Engineer: The target is an Hpt domain-containing protein from Microcoleaceae, possibly just one domain of it, and the binder is a 63-residue minibinder.

Target sequence: MNETPLDLERLNAISQGKVAFQQRLVQMFVKNAQPGLEQIRFALQVQDFLTIEQQAHRIRGASANVGVFMMPEVAAQLERQAREKTLEGATERLEALEDQLEKVKDFLENWVL

Starting binder: FTEEEVKDFSPDEQAIAFYVFSSNDEEIEYLKRFFEKNKDKLSESVREFLERFFEEYEKEKLQ

Modelled complex:
């Protein structure tokens, strides 16, 4: 895996190479993903499988489109778990998503400088 | 995201932002309507990209 959490070739492709637009897209992704992960955390506590599935699906799609290397696969696993109502390892997968989002946030802060 | 967040985006940028965050049928149908209304304002590369996406989306729905 490379040092950055973002697939910059993907971002360049969907943004026509416009760095300011790429930064806005990633900012929007973080803004949307953060509360989604918080909702999953609460939903795990009360076993709200529908909420877990819906939020994981949203994160899977947006993270894949923006190009966050690690998030789409982990989100897909969590989405499948919720659909199947199996939660073994779900907290660890949520934590992995949270860690990746923090790496995206850190990258974005240094990128904008 | 809200329309205010993308109000200053070009048509190409708005299209890509909607694409990035479309996760369900309702949001994808909104993107289709946006595309049909604005496609003359979109660059060739963005139009081709979205057309491929819509083709793939429609194939998955028929299966």
């Amino acid at each position: 895996m490379n040092e950055t959490p973002l697939d910059l070739e993907r971002l360049n492709a969907i943004s026509q190479g416009k760095v300011a637009f790429q930064q806005r897209l990633v900012q929007m992704f973080v803004k949307n993903a953060q509360p989604g992960l918080e909702q999953i955390r609460f939903a795990l506590q009360v076993q709200d499988f529908l909420t877990i599935e819906q939020q994981a699906h949203r994160i899977r799609g947006a993270s894949a489109n923006v190009g966050v290397f690690m998030m789409p696969e982990v989100a897909a696993q969590l989405e499948r778990q919720a659909r199947e109502k199996t939660l073994e390892g779900a907290t660890e997968r949520l934590e992995a998503l949270e860690d990746q989002l923090e790496k995206v946030k850190d990258f974005l802060e240094n990128w904008v400088l | 995201f809200t329309e205010e967040e993308v109000k200053d985006f070009s048509p190409d940028e708005q299209a890509i932002a909607f694409y990035v965050f479309s996760s369900n049928d309702e949001e994808i149908e909104y993107l289709k309507r946006f595309f049909e209304k604005n496609k003359d304002k979109l660059s060739e590369s963005v139009r081709e990209f979205l057309e491929r996406f819509f083709e793939e989306y429609e194939k998955e729905k028929l299966q």

What does the site look like?

Analyst: It is mostly helical, with the target's nonpolar Ile14, Phe21, Leu25, Met28, Phe29 and Ala62 among polar residues such as Arg24, Lys31, His57, Arg58 and Asn65. The binder meets it mainly through its first helix and the flanking loops. All structures and binding effects here are predictions from modelled interfaces, not measurements. Each step is compared with the baseline, the best design up to that point.

Engineer: What happens with Tyr19Glu and Phe21Val in the binder's first helix?

Analyst: The calculation strongly disfavors the pair. Binder Tyr19 hydrogen-bonds to the target's Arg10 and Asn65, while binder Phe21 rests against its Met28, Phe29 and Ala62. The variant has no reliable placement. Losing both rings plausibly strips away too much contact surface, though their effects cannot be separated.

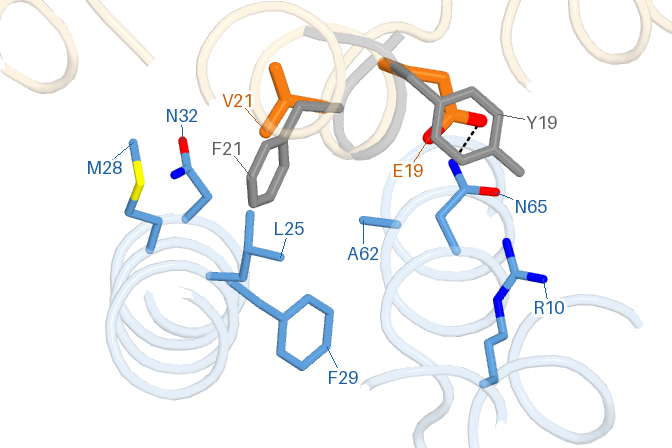
Tyr19Glu and Phe21Val near target Arg10, Met28, Phe29, Ala62 and Asn65, with old side chains gray, new ones orange and target residues blue. The close-ups each come from a single predicted structure, whose polar contacts are dashed; the text goes by what most predictions agree on, which may be fewer bonds.

Engineer: How about Asp12Ser in that helix, with Phe49Met in the third?

Analyst: The calculation is indifferent, so the baseline stays. Binder residue 12 only grazes target Gln16 in either form, and Met49 loses the ring's faint touch on target Ile14. Elsewhere, binder Glu13 gains a salt bridge to target Lys18, while hydrogen bonds to target Arg10 and Gln16 disappear, perhaps an even trade.

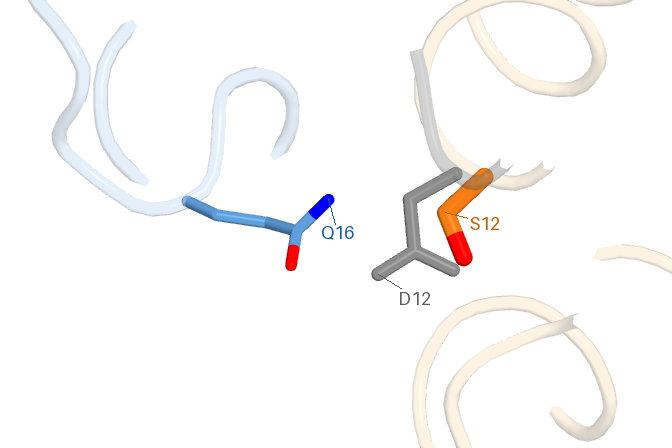
Asp12Ser beside target Gln16.

Engineer: And Ala17Asp, in the first helix?

Analyst: It is heavily disfavored. The binder's alanine sits at the edge of contact with target Phe21, Leu25 and Met28, and with aspartate the complex cannot be modelled with confidence. A carboxylate there would probably shed its water without finding a polar partner.

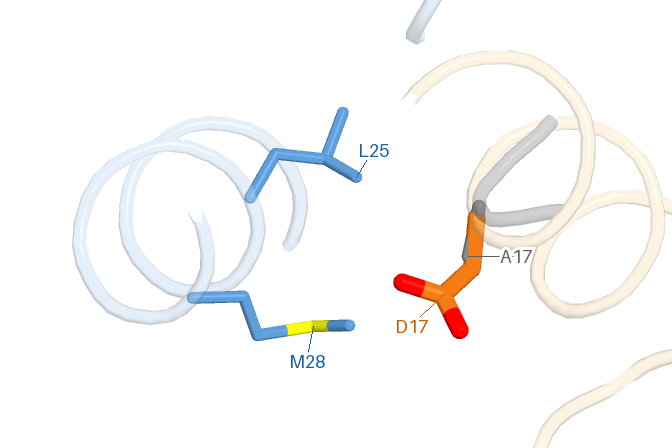
Ala17Asp laid onto the earlier pose, near target Leu25 and Met28.

Engineer: What does Glu13Gln do, one turn earlier?

Analyst: It comes out neutral and is not kept. Both side chains lie against target Phe21. Their similar shape appears to be enough, with the charge mattering little in this pose.

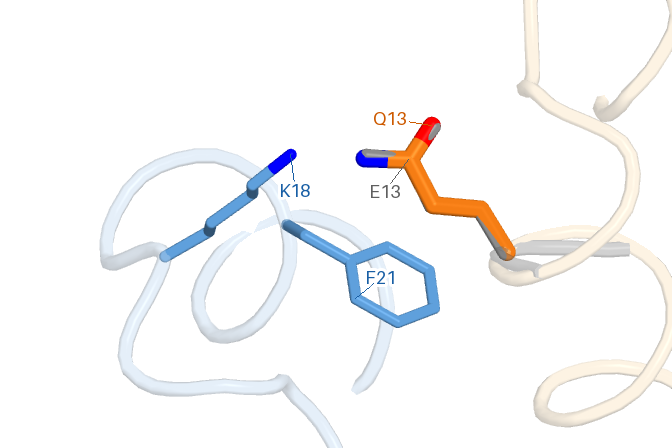
Glu13Gln near target Lys18 and Phe21.

Engineer: What about Ser23Glu, in the loop after that helix?

Analyst: The calculation disfavors it. Like serine, glutamate makes a backbone hydrogen bond to target His57 and leans on target Arg58. The nearby positive charge yields no salt bridge, and the unchanged contacts leave the decline unexplained.

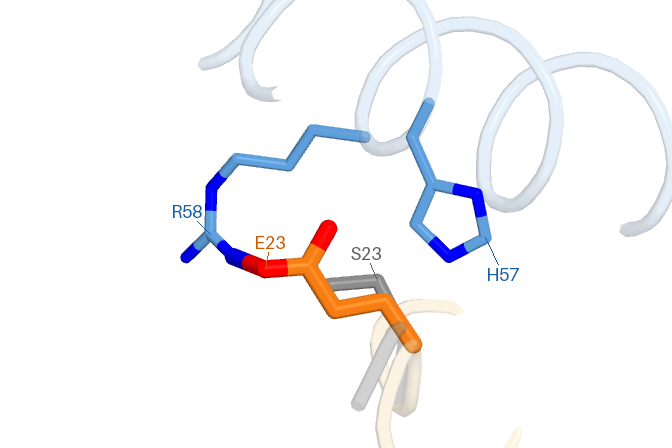
Ser23Glu beside target His57 and Arg58.

Engineer: Suppose it is Ser23Thr, with Tyr30Phe in the second helix?

Analyst: That pair is favored and becomes the baseline. Binder Thr23 keeps the contacts with target His57 and Arg58 and also reaches target Gly61 and Ala62. Its extra methyl may fill the space those small residues leave. Binder residue 30 has no lasting target contact either way, but it could affect the fold, so the credit stays with the pair.

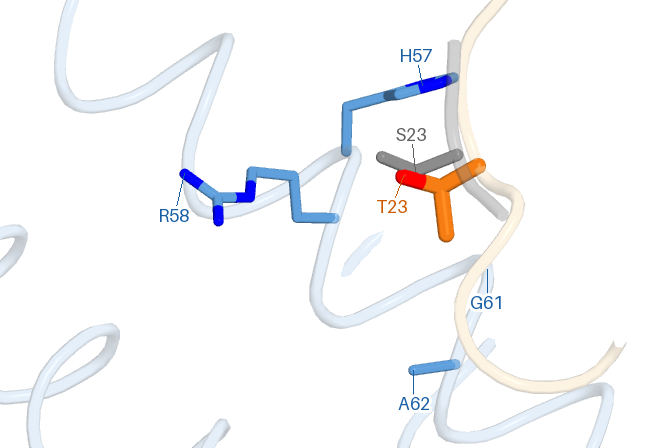
Ser23Thr among target His57, Arg58, Gly61 and Ala62.

Engineer: How does Arg52Phe fare in the third helix?

Analyst: It is disfavored by the calculation. Neither side chain holds a contact with the target, and although binder Val20 picks up target Val66, the contacts do not account for the loss. An exposed nonpolar ring with no partner is one possible cost.

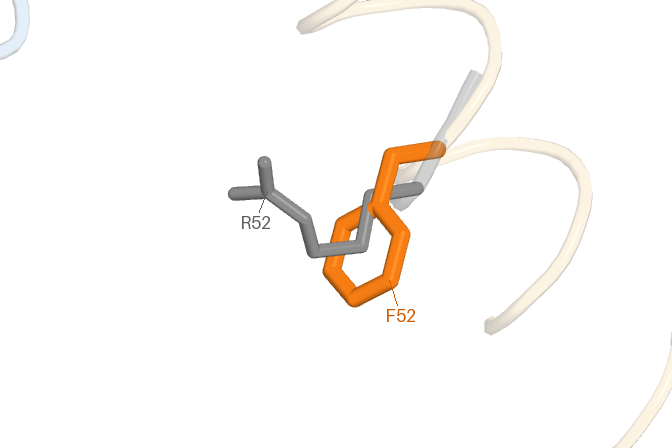
Arg52Phe, with no target residue close enough to be drawn.

Engineer: What if Phe9Ile, Val20Ile and Phe21Ile come together?

Analyst: They are strongly disfavored, and no dependable pose emerges. In the baseline, the binder's loop residue Phe9 covers target Phe21, Arg24 and Met28, and its Val20 backbone bonds to target Asn65. Its own Phe21 meets target Met28, Phe29, Asn32 and Ala62. Branched side chains may fit poorly where flat rings lay, so staying hydrophobic is apparently not enough, but no single substitution can be blamed.

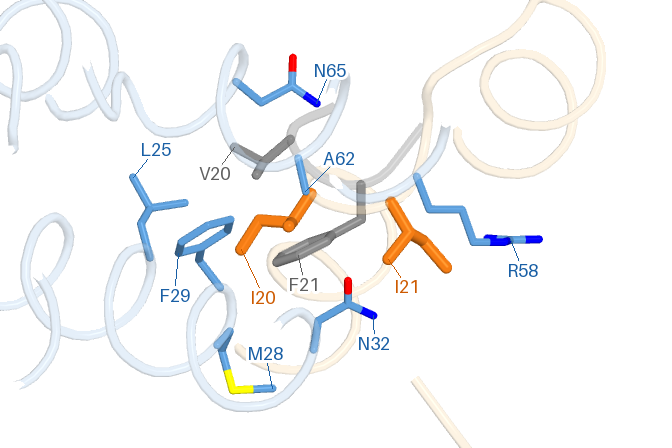
Val20Ile and Phe21Ile near target Met28, Phe29, Asn32, Ala62 and Asn65.

Engineer: And Asp8Gly in the opening loop, with Ala17Val?

Analyst: The calculation rates this level with the baseline, which stands. Binder Gly8 gives up a salt bridge to target Arg24, while binder Val17 makes fuller contact with target Phe21 and Met28, and the two may offset each other. Room for valine suggests that aspartate's trouble at position 17 is charge more than size.

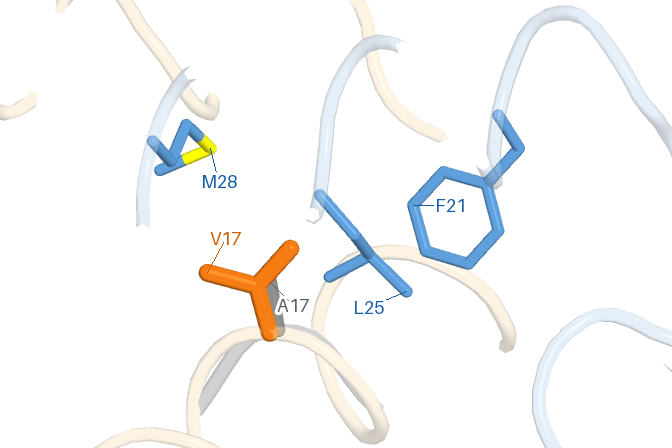
Ala17Val against target Phe21, Leu25 and Met28.

Engineer: What does Tyr19Trp give?

Analyst: It is favored and carried forward. The tyrosine's hydrogen bonds to target Arg10 and Asn65 drop out, but tryptophan stays against Asn65 and extends to target Ile14. Binder Val20 also gains target Val66. The broader ring seems to bury enough nonpolar surface to outweigh the lost polar bonds.

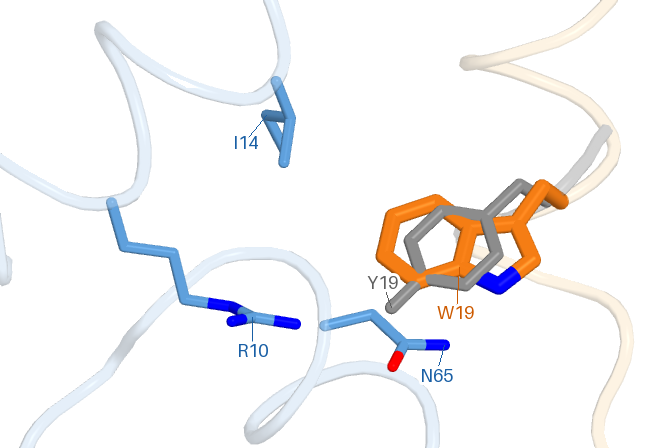
Tyr19Trp near target Arg10, Ile14 and Asn65.

Engineer: How about Glu5Trp, Glu13Arg and Ile16Phe?

Analyst: The combination is disfavored by a wide margin. In the binder's opening loop, Trp5 lies against target Met28 and Lys31 but forfeits the salt bridge to that lysine. Binder Arg13 loses the bridge to target Lys18, putting like charges near each other. Binder Phe16 keeps target Phe21 but loses Ile14, and binder Phe9 comes off target Met28. The added bulk probably cannot repay these losses, whichever matters most.

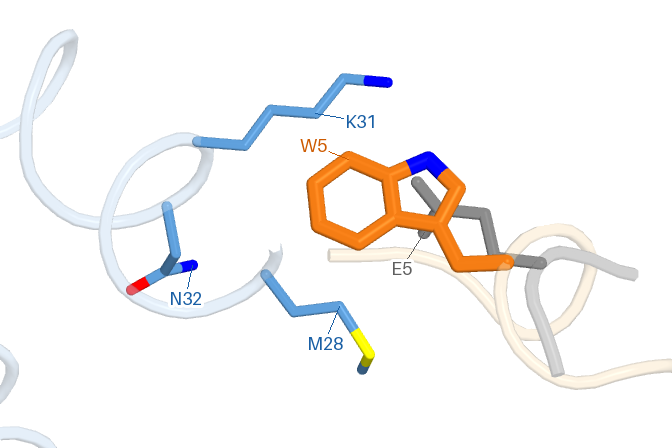
Glu5Trp near target Met28, Lys31 and Asn32.

Engineer: What about Phe1Met, at the binder's N-terminus?

Analyst: The calculation favors it, and it joins the baseline. Both residues touch target Met28, so the contacts offer no clear reason. A flexible methionine may settle more easily at the chain's end than a rigid ring.

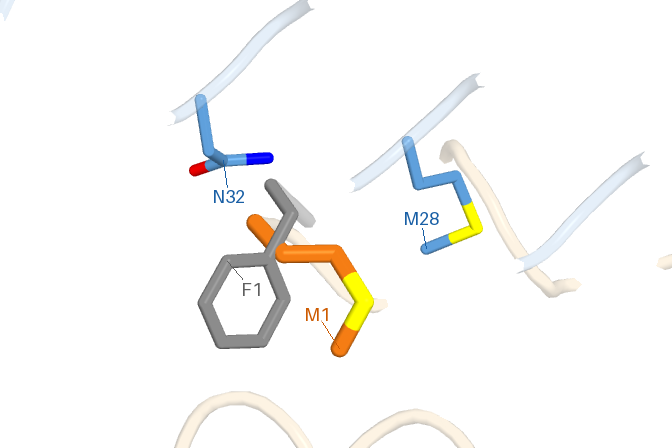
Phe1Met near target Met28 and Asn32.

Engineer: Now take Phe9Tyr, with Ser45Asp and Arg52Phe in the third helix.

Analyst: This set is favored, and all three are kept. The binder shifts its pose. Its residue 9 leaves target Phe21 and Arg24, stays on Met28, reaches Lys31 and hydrogen-bonds to Asn32, a role that suits tyrosine's hydroxyl. Binder Asp45 exchanges serine's hydrogen bond to target Gln16 for a salt bridge with Lys18 and contact with target Phe21. Binder Phe52 now lies against target Ile14 and Gln16.

Engineer: How does that square with Arg52Phe on its own?

Analyst: There the ring has no partner, and here the shifted pose supplies one, though the gain cannot be assigned to any one substitution. Other contacts move too. Binder Met1 goes from target Met28 to Asn32, binder Glu5 leaves target Arg24 and Lys31 to pair with Arg58, and binder Asp12 pairs with target Arg24.

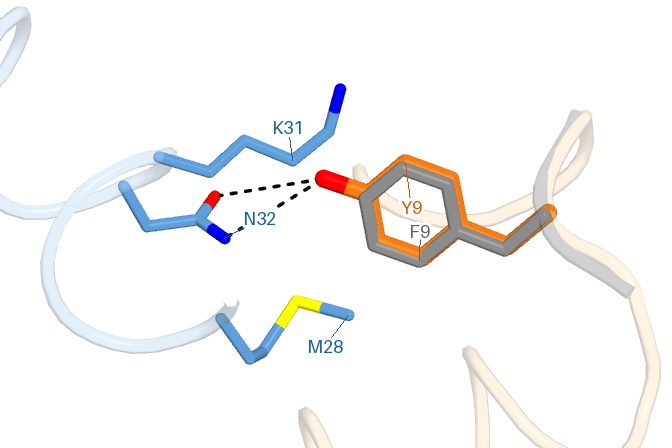
Phe9Tyr near target Met28, Lys31 and Asn32, with the old binder laid onto the new pose.

Engineer: What comes of Tyr9Glu with Phe49Leu?

Analyst: The calculation disfavors them sharply. Binder Glu9 holds none of the tyrosine's contacts with target Met28, Lys31 and Asn32, whereas binder Leu49 still meets target Ile14, Phe21 and Leu25, as the ring does. Binder Glu5 also loses target Arg58, and a new bridge from binder Glu13 to target Arg24 does not compensate. Position 9 is the likelier cause, though this pair cannot establish it.

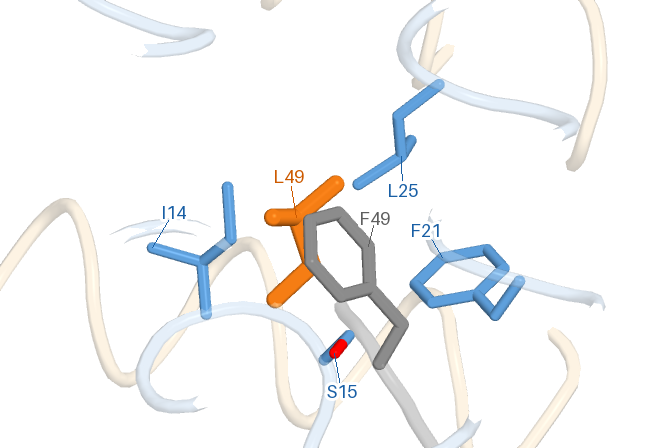
Phe49Leu near target Ile14, Phe21 and Leu25.

Engineer: And Ile16Val with Glu48Ser?

Analyst: These are strongly disfavored. Binder Val16 retains target Phe21, Leu25 and Met28 but falls short of Arg24. In the third helix, Ser48 loses glutamate's salt bridge to target Lys18 and merely brushes that region, while binder Asp45 slips off target Phe21. Shortening both side chains probably loosens the hold of both helices.

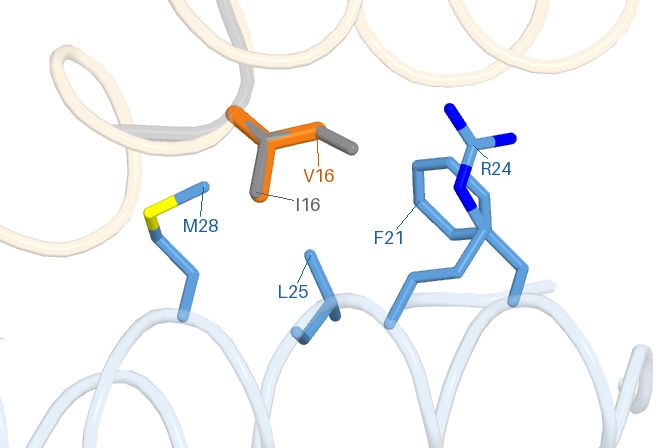
Ile16Val near target Phe21, Arg24, Leu25 and Met28.

Engineer: What about Ser43Thr, in the loop before the third helix?

Analyst: It is neither favored nor disfavored, so serine stays. Either residue only skims target Arg24, and the added methyl seems to find little to do.

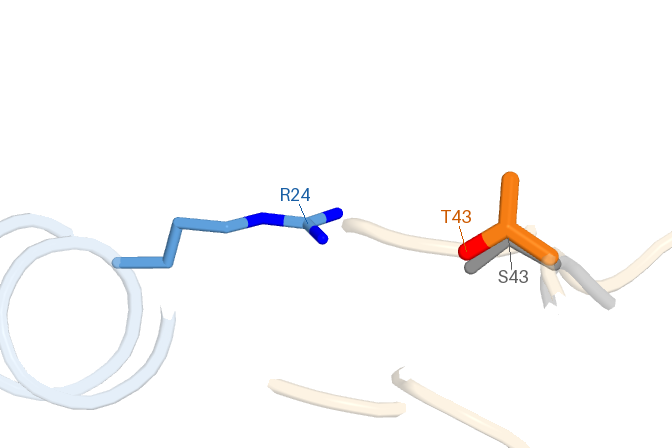
Ser43Thr beside target Arg24.

Engineer: How does Tyr9Ile fare?

Analyst: It is heavily disfavored by the calculation. Isoleucine makes no sustained target contact, giving up Met28, Lys31 and the hydrogen bond to Asn32. Binder Met1, Glu5 and Phe21 also lose target Asn32, Arg58 and Phe29, respectively. This substitution stands alone, so it shows that the pose depends on Tyr9. Together with the glutamate result, it suggests a need for the ring's reach, perhaps aided by the hydroxyl.

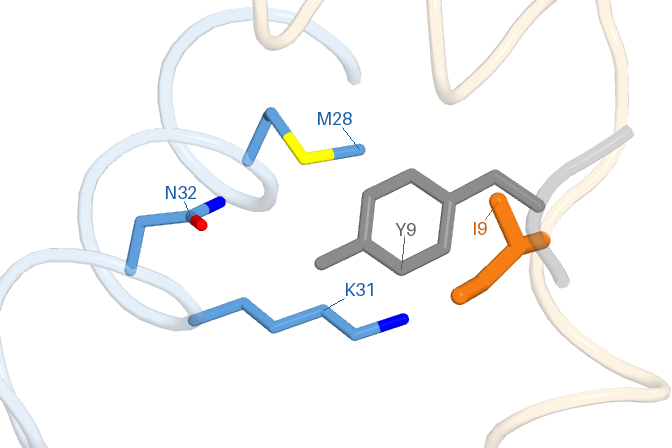
Tyr9Ile near target Met28, Lys31 and Asn32.

Engineer: Which design comes out best overall?

Analyst: The one carrying Phe1Met, Phe9Tyr, Tyr19Trp, Ser23Thr, Tyr30Phe, Ser45Asp and Arg52Phe. The calculation favors it far above the start and models its interface confidently.

Final binder: MTEEEVKDYSPDEQAIAFWVFSTNDEEIEFLKRFFEKNKDKLSEDVREFLEFFFEEYEKEKLQ

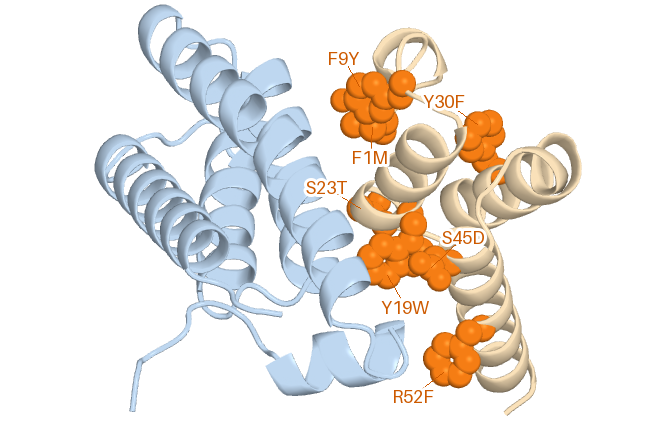
The whole final complex, with the target pale blue, the binder pale orange and side chains that differ from the start as orange spheres.

Engineer: So what does this target want from a binder?

Analyst: The predictions favor broad nonpolar coverage of the target's Ile14, Phe21, Leu25, Met28 and Phe29. The binder supplies it through Ile16 and Val20, a small nonpolar residue at 17, and rings at 19, 21, 49 and 52. The clearest single-position evidence supports tryptophan at 19, methionine at 1, and tyrosine at 9, which spans the target's Met28, Lys31 and Asn32. Compact Thr23 fits by target His57 and Gly61, and backbone hydrogen bonds secure target Asn65.

Around that core, the favored design sets acids against the target's basic residues: binder Glu5 with Arg58, Asp12 with Arg24, and Asp45 and Glu48 with Lys18. The predictions argue against aspartate at 17, glutamate at 23, isoleucine replacing Tyr9, and a ring at 52 unless the pose gives it a partner. On evidence from combined substitutions only, they also discourage removing the ring at 21, resizing Ile16 or giving up the acids that form salt bridges at 5 and 48.